# Mutating a minibinder against ribose-5-phosphate isomerase

The target is ribose-5-phosphate isomerase from Metamycoplasma hominis, possibly a single domain of it.

Target sequence: MKTTVKITSDHAGYDAKINLAKRLENEGYNVELFGSKTNNNSDSYADAAIELVNEIHKDGNPDENKNVKYVAFCGSGIGIEMTLNKFKGIRAARVTNENESHLAKLHNNANVLCMGGRLLEGNEVEKIFHSWENTEFEGGRHLERIKKLSSIGEN

Starting design: LEELNRLAKKYAPFVYFAQDKGGLSEAEVTEFWRLRRKLRDEPEELTPEEQATFRRLFAKVEAALQ

Here is the predicted structure of the unmutated complex.
Amino acid sequence: MKTTVKITSDHAGYDAKINLAKRLENEGYNVELFGSKTNNNSDSYADAAIELVNEIHKDGNPDENKNVKYVAFCGSGIGIEMTLNKFKGIRAARVTNENESHLAKLHNNANVLCMGGRLLEGNEVEKIFHSWENTEFEGGRHLERIKKLSSIGEN
Amino acid sequence: LEELNRLAKKYAPFVYFAQDKGGLSEAEVTEFWRLRRKLRDEPEELTPEEQATFRRLFAKVEAALQ
Repeated sequence: MKTTVKITSDHAGYDAKINLAKRLENEGYNVELFGSKTNNNSDSYADAAIELVNEIHKDGNPDENKNVKYVAFCGSGIGIEMTLNKFKGIRAARVTNENESHLAKLHNNANVLCMGGRLLEGNEVEKIFHSWENTEFEGGRHLERIKKLSSIGEN
Repeated sequence: LEELNRLAKKYAPFVYFAQDKGGLSEAEVTEFWRLRRKLRDEPEELTPEEQATFRRLFAKVEAALQ
């Protein structure tokens, strides 16, 4: 069964979203796009984040649904990460390289990957995605830390 | 296929390290991820030739770790 990657962005992350989508489609993923339709409209990363949250809610528990992966871009990745993390059950991690991406999954079970579309080039984004997707949560002592997060959040 | 899964888990974290050391080309990295995805999603579709290719890629990653 093909893995589906759902990618959102505001305008500042639009080009990065499109570039990652093309790369992943060439690699055999199903890709679905959300958020901004252009790279030059002054839209809100918060609205882009909410679009993705709605998809996550439709798809069910992101920790159990191994067939869908969630990615978000804004200019720096920070604003969209902050917005996503206001929702219960979402552990969004903004990362800048493959090692941070590995640790985001390995130690923190991040279920949404966030990146800055103005900070990273397409090959860097692709490395970050593969590092995150191909790392398994280590569990163990990290379970207690993320359990506290599960009850925190507005939605 | 259990052995291939075990080897894929062992070497996947080092693919980009191996590439940086010149042990894997860009095409070989792409093929590594394609085969790992195929093993995960459609293991019964993985041909003997693809299994042999994957094992060669594991060996290249291992060599780069030396």

The starting design is a helical minibinder of 66 residues that finds no reliable placement on the target. Every structure and outcome here is a computed prediction, and none is a laboratory measurement. Each variant is built from the best design so far and compared with it. Mutations are always in the binder.

## 1. R37E

R37E, in helix 2, comes out behind in the prediction. It replaces a long, positive side chain with a shorter, negative one. Neither design docks convincingly, so the loss cannot be traced to a particular contact.

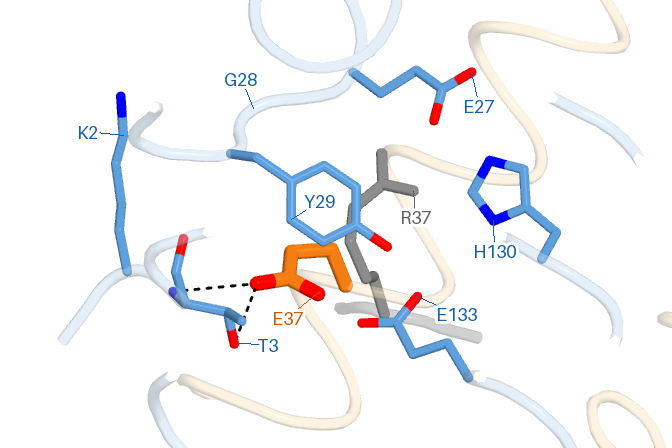
R37E near target Thr3, Tyr29 and Glu133, with the old side chain in gray, the new one in orange and target residues in blue. Only one of the repeated predictions is pictured each time, with dashes for its possible hydrogen bonds; only those that persist from model to model count as bonds in the text.

## 2. Y16Q and W33H

With Y16Q in helix 1 and W33H in helix 2, the variant falls behind. Both mutations exchange a large aromatic side chain for a smaller, more polar one. That may remove useful packing surface, but the placement stays uncertain and the two effects cannot be separated.

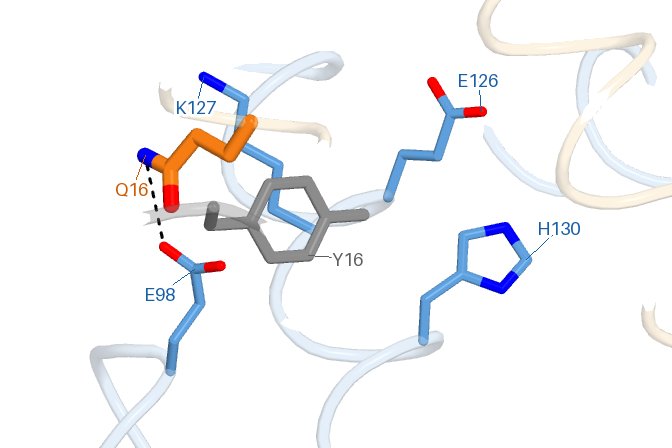
Y16Q with target Glu98, Glu126, Lys127 and His130.

## 3. K9L, Y16W and E42D

This variant combines K9L and Y16W in helix 1 with E42D in a loop, and it comes out behind. It removes a positive charge, enlarges an aromatic ring system and shortens an acidic side chain. No dependable interface emerges to show which change matters.

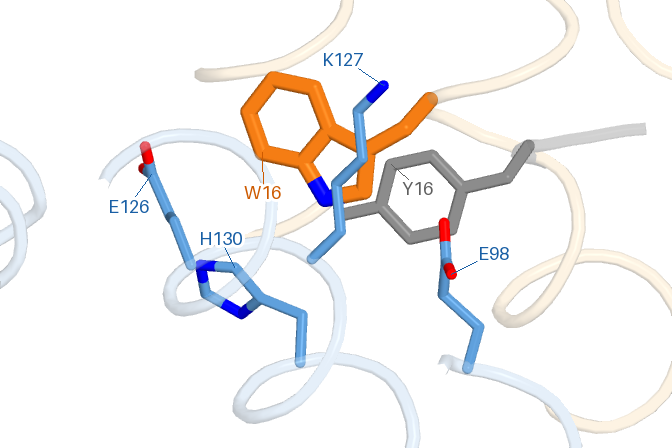
Y16W alongside target Glu98, Glu126, Lys127 and His130.

## 4. L1M

L1M, at the binder's N-terminus, leaves the prediction about level. A branched hydrophobic side chain becomes a more flexible, unbranched one, and the binder still has no settled position. The starting design remains the best design so far.

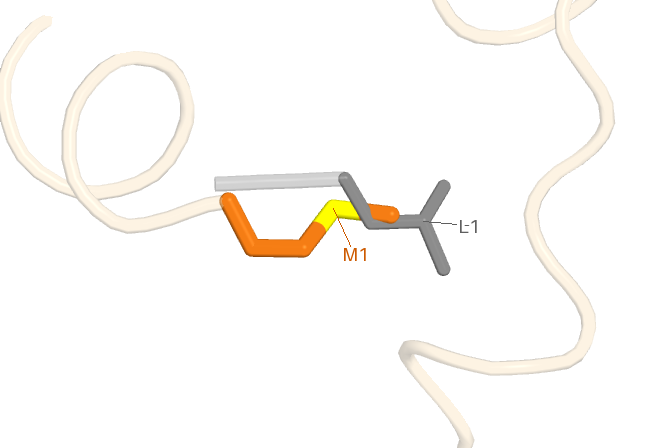
L1M, with no target residue close enough to be drawn.

## 5. Y16F, D20Y and D41Q

Y16F and D20Y in helix 1, together with D41Q in helix 2, put the variant behind. The binder loses its negative charges at positions 20 and 41 and the hydroxyl at 16, while gaining a ring at 20. Docking remains too uncertain to explain the result.

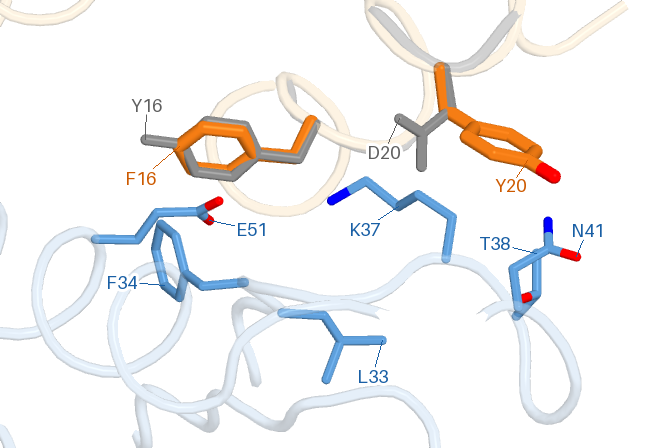
Y16F and D20Y near target Leu33, Phe34, Lys37 and Glu51, with the old binder laid onto the new pose.

## 6. R36V

R36V in helix 2 comes out roughly even. Valine is short and nonpolar and cannot form arginine's side-chain hydrogen bonds. With neither design reliably placed, the tie says little about what this position needs.

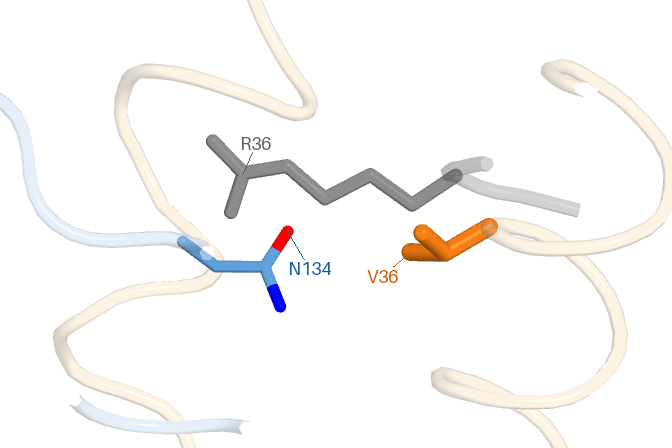
R36V and target Asn134.

## 7. F58M

The prediction hardly changes with F58M in helix 3. Methionine keeps the position hydrophobic while replacing a rigid ring with a flexible chain. The binder is still not placed with any confidence, and the mutation is not kept.

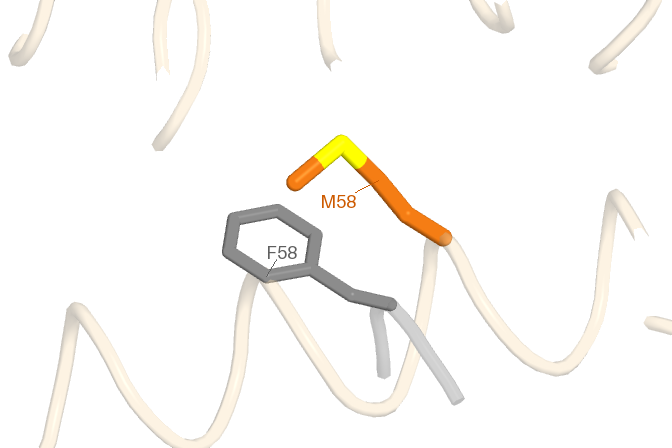
F58M, with no target residue near enough to appear.

## 8. R36Y and R37E

R36Y and R37E, neighbors in helix 2, come out behind. The pair strips away adjacent positive charges and adds a negative one, without producing a credible interface. R37E already loses on its own, so R36Y need not be responsible.

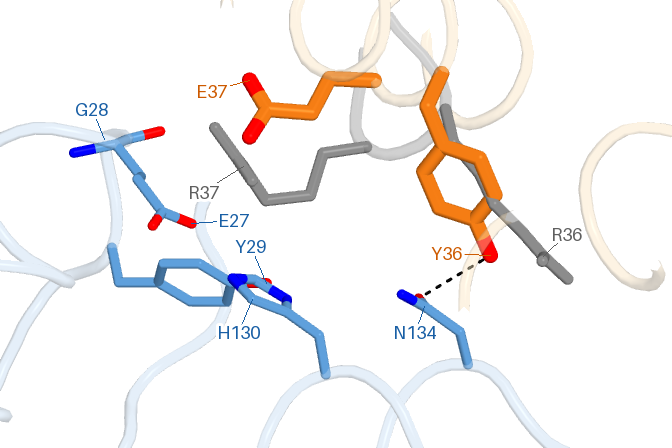
R36Y and R37E with target Glu27, Tyr29, His130 and Asn134.

## 9. Y16Q, Q19Y and E42R

Y16Q and Q19Y in helix 1, plus E42R in a loop, leave the variant behind in the prediction. In effect, a tyrosine moves about one turn along the helix and a loop charge reverses. There are no trustworthy contacts to interpret before or after.

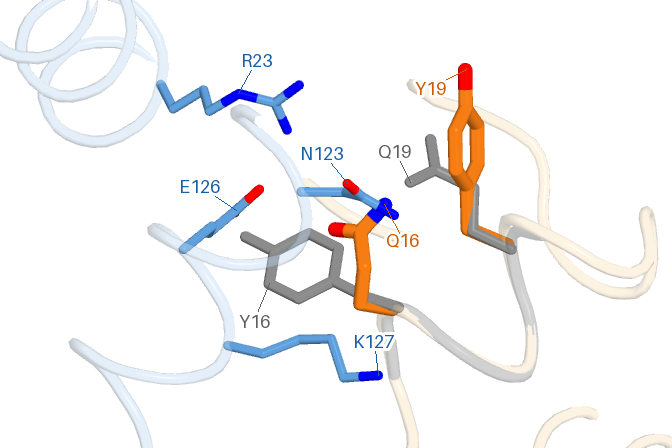
Y16Q and Q19Y near target Arg23, Asn123, Glu126 and Lys127, with the old binder overlaid on the new pose.

## 10. D20N

For D20N in helix 1, the outcome is about a tie. Asparagine keeps aspartate's size but drops its charge, which is not enough to settle the binder on the target. The starting design still stands.

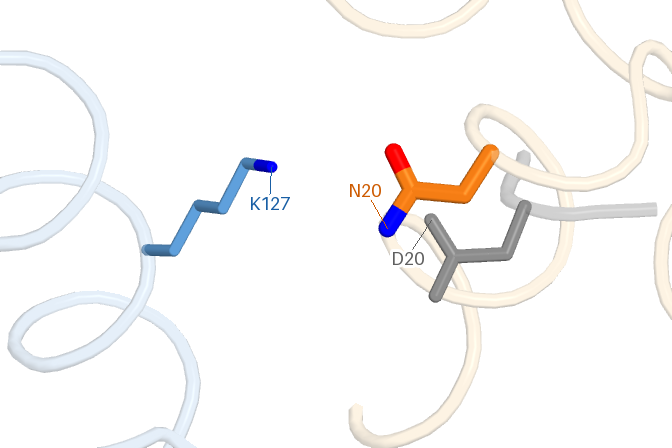
D20N beside target Lys127.

## 11. A12V and F58M

A12V in helix 1 and F58M in helix 3 together come out ahead. The binder now has a defined placement, with Val12 resting against target Asn134 and Met58 making no consistent target contact.

Valine's extra methyl groups plausibly supply packing surface that alanine lacks. Since F58M alone makes little difference, A12V is the likelier contributor, though the two may work together. Both are carried forward.

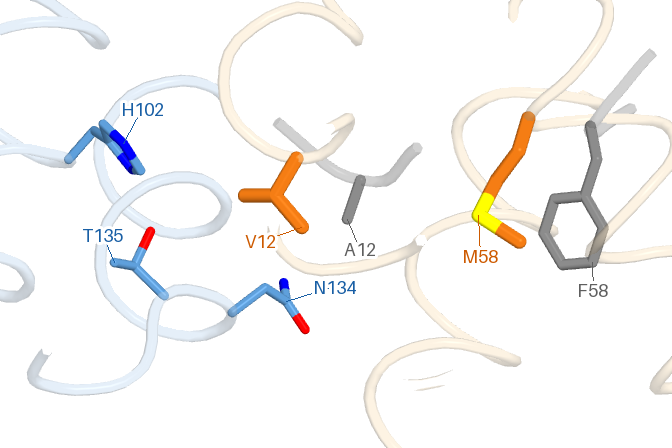
A12V and F58M, with target His102, Asn134 and Thr135.

## 12. F14H, R40K and V61I

Combining F14H in helix 1, R40K in helix 2 and V61I in helix 3 moves the design ahead again. Positions 14 and 61 make no lasting target contact before or after. Arg40 forms a salt bridge with target Glu133 and a hydrogen bond to its backbone, but also lies near the like-charged target Lys69. Lys40 only grazes Glu133.

The binder shifts. Its Thr30 now packs against target Asn26, and its Trp33 and Arg34 against target Glu27. Binder Pro13, Tyr16 and Arg36 give up packing with target His102, Glu98 and Asn134, respectively. Relief of charge repulsion or a better seat for helix 2 could explain the gain, but no mutation is isolated. All three join the best design so far.

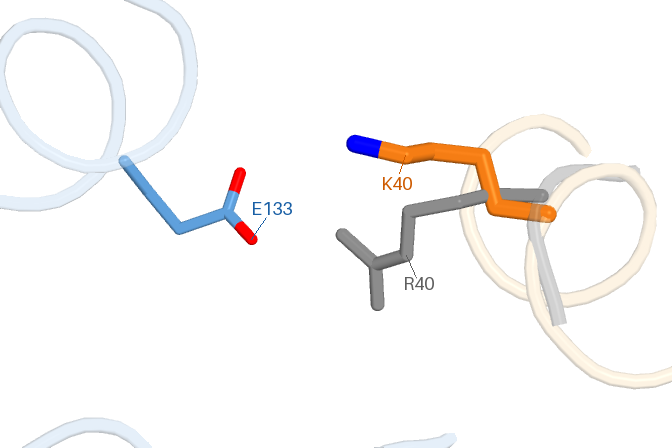
R40K and target Glu133, with the old binder laid onto the new pose.

## 13. W33T

W33T in helix 2 comes out far behind in the prediction. Binder Trp33 lies against target Glu27 and His130, and with threonine there the binder loses its reliable placement altogether. The broad indole ring appears to be an anchor that a small, branched side chain cannot replace.

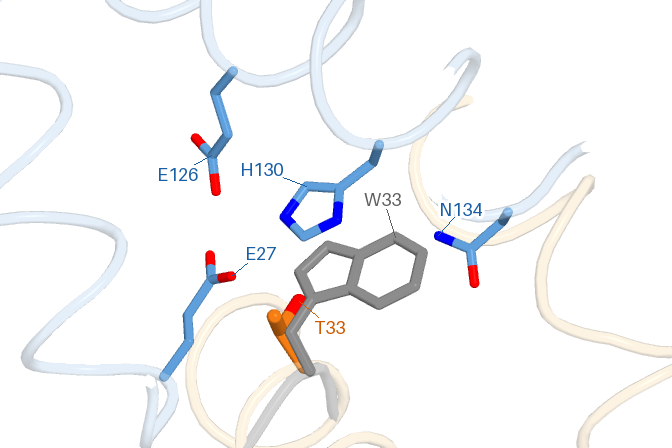
W33T near target Glu27, Glu126, His130 and Asn134, with the variant laid onto the earlier design's pose.

## 14. R37Y

R37Y in helix 2 finishes about level. Binder Arg37 packs against and hydrogen-bonds to target Thr3 and Tyr29, and forms a salt bridge with Glu133. Tyr37 instead packs against target Tyr29, His130 and Glu133 and hydrogen-bonds to His130 and Asn134. Binder Tyr16 also gains a hydrogen bond to target Glu126.

The new contacts seem to offset the lost ones, so a positive charge is apparently not essential here. Glutamate's earlier loss might reflect its shorter reach or repulsion from target Glu133, although that design has no settled pose. Arg37 stays.

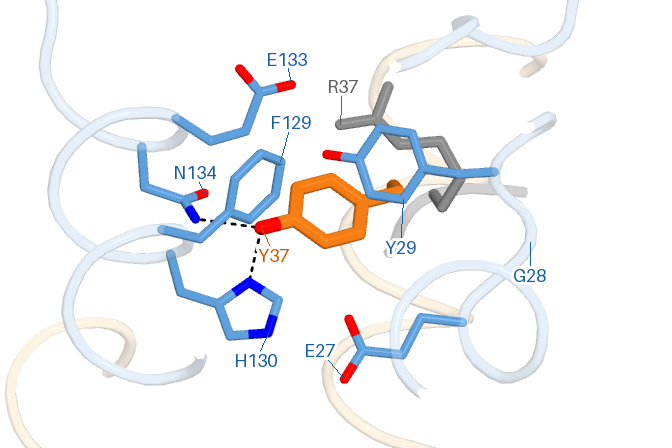
R37Y among target Tyr29, His130, Glu133 and Asn134.

## 15. D41L

D41L, in helix 2, drops the variant behind. Binder Asp41 nestles against target Met1, Lys2 and Thr3, hydrogen-bonding to Thr3's side chain and backbone and making a backbone-to-backbone bond with Met1. Leu41 merely brushes target Met1, Thr3 and Asn67.

The binder slides, regaining the packing of its Pro13, Tyr16 and Arg36 but losing that of Val12, Thr30 and Trp33. Leucine's side chain cannot hydrogen-bond, which suggests that aspartate's hold on the target's N-terminus helps maintain the preferred pose.

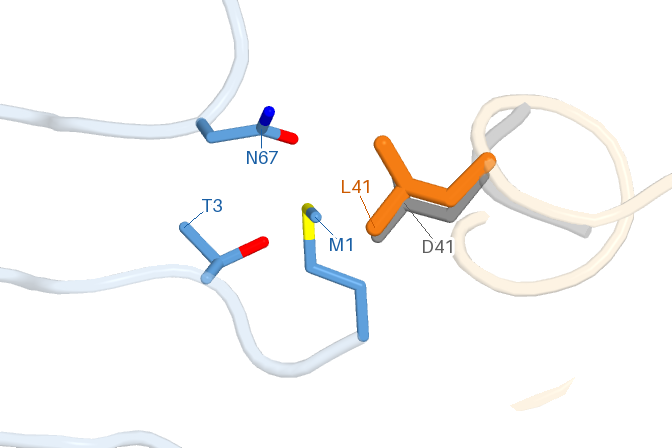
D41L with target Met1, Thr3 and Asn67, the old binder overlaid on the new pose.

## 16. V12L and D41T

With V12L in helix 1 and D41T in helix 2, the prediction falls far behind. The mutations disturb both Val12's packing on target Asn134 and Asp41's grip on the target's N-terminus, and no dependable pose survives. Leucine may be too bulky at 12, or threonine a poor substitute for a carboxylate at 41. The pair does not distinguish these possibilities.

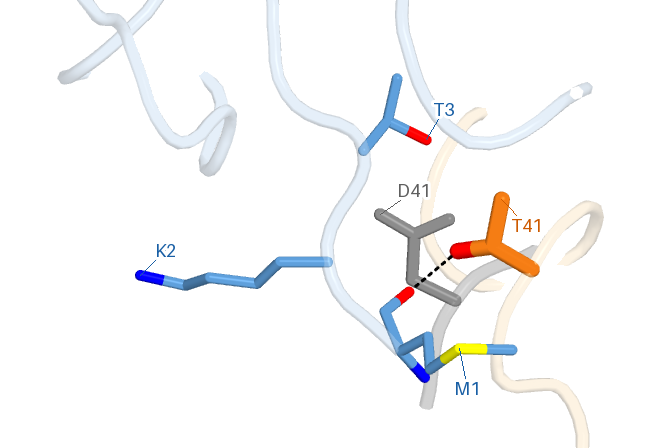
D41T beside target Met1, Lys2 and Thr3.

## 17. L1M

L1M, now made on the best design so far, comes out far ahead and is kept. Neither leucine nor methionine at the binder's N-terminus contacts the target consistently. Elsewhere, binder Lys40 gains a salt bridge with target Glu133.

That bridge may contribute, but the contacts do not explain how this mutation brings it about. L1M is neutral in the starting design, so its effect depends on the surrounding sequence.

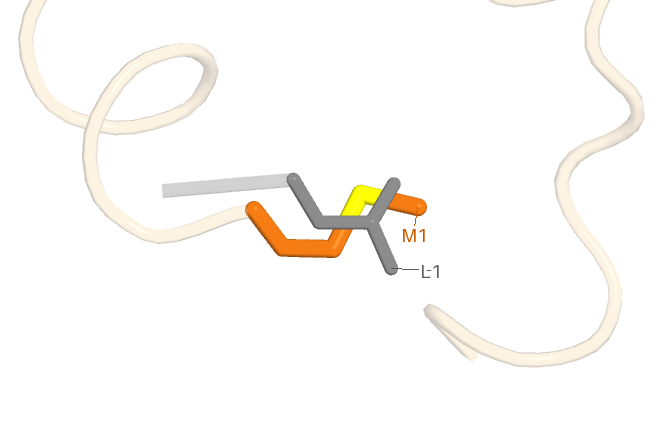
L1M, with no target residue within drawing range.

## What this target wants from a binder

The best design overall carries L1M, A12V, F14H, R40K, F58M and V61I. It comes out far ahead of the start, with a confidently predicted interface.

Final design: MEELNRLAKKYVPHVYFAQDKGGLSEAEVTEFWRLRRKLKDEPEELTPEEQATFRRLMAKIEAALQ

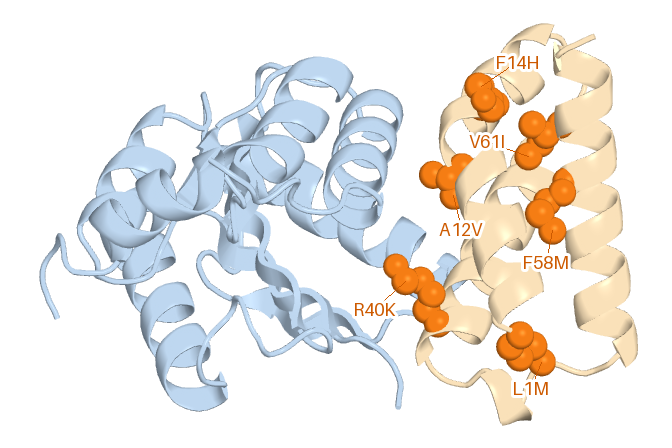
The whole final complex, with the target in pale blue, the binder in pale orange and side chains that differ from the start as orange spheres.

The predictions favor an interface carried mainly by binder helix 2. Position 33 calls for a large aromatic side chain, with tryptophan covering target Glu27 and His130. Position 41 favors aspartate, hydrogen-bonded to the target's N-terminus. Position 37 suits a large side chain that can both pack and hydrogen-bond, with arginine and tyrosine about equal. Binder Lys40 pairs with target Glu133, and Arg36 hydrogen-bonds to target Asn134. Binder Thr30 and Arg34 add packing against target Asn26 and Glu27.

Helix 1 supports this arrangement. A compact valine at 12 rests on target Asn134, while binder Tyr16 lies against target Lys127 and binder Lys9 pairs with target Glu136. These preferences are less certain, since none of these positions is mutated alone.

The predictions argue against shrinking Trp33 to threonine, replacing Asp41 with leucine, or combining V12L with D41T, and more tentatively against glutamate at 37. They also favor retesting neutral mutations once a pose is established, even at positions that do not touch the target.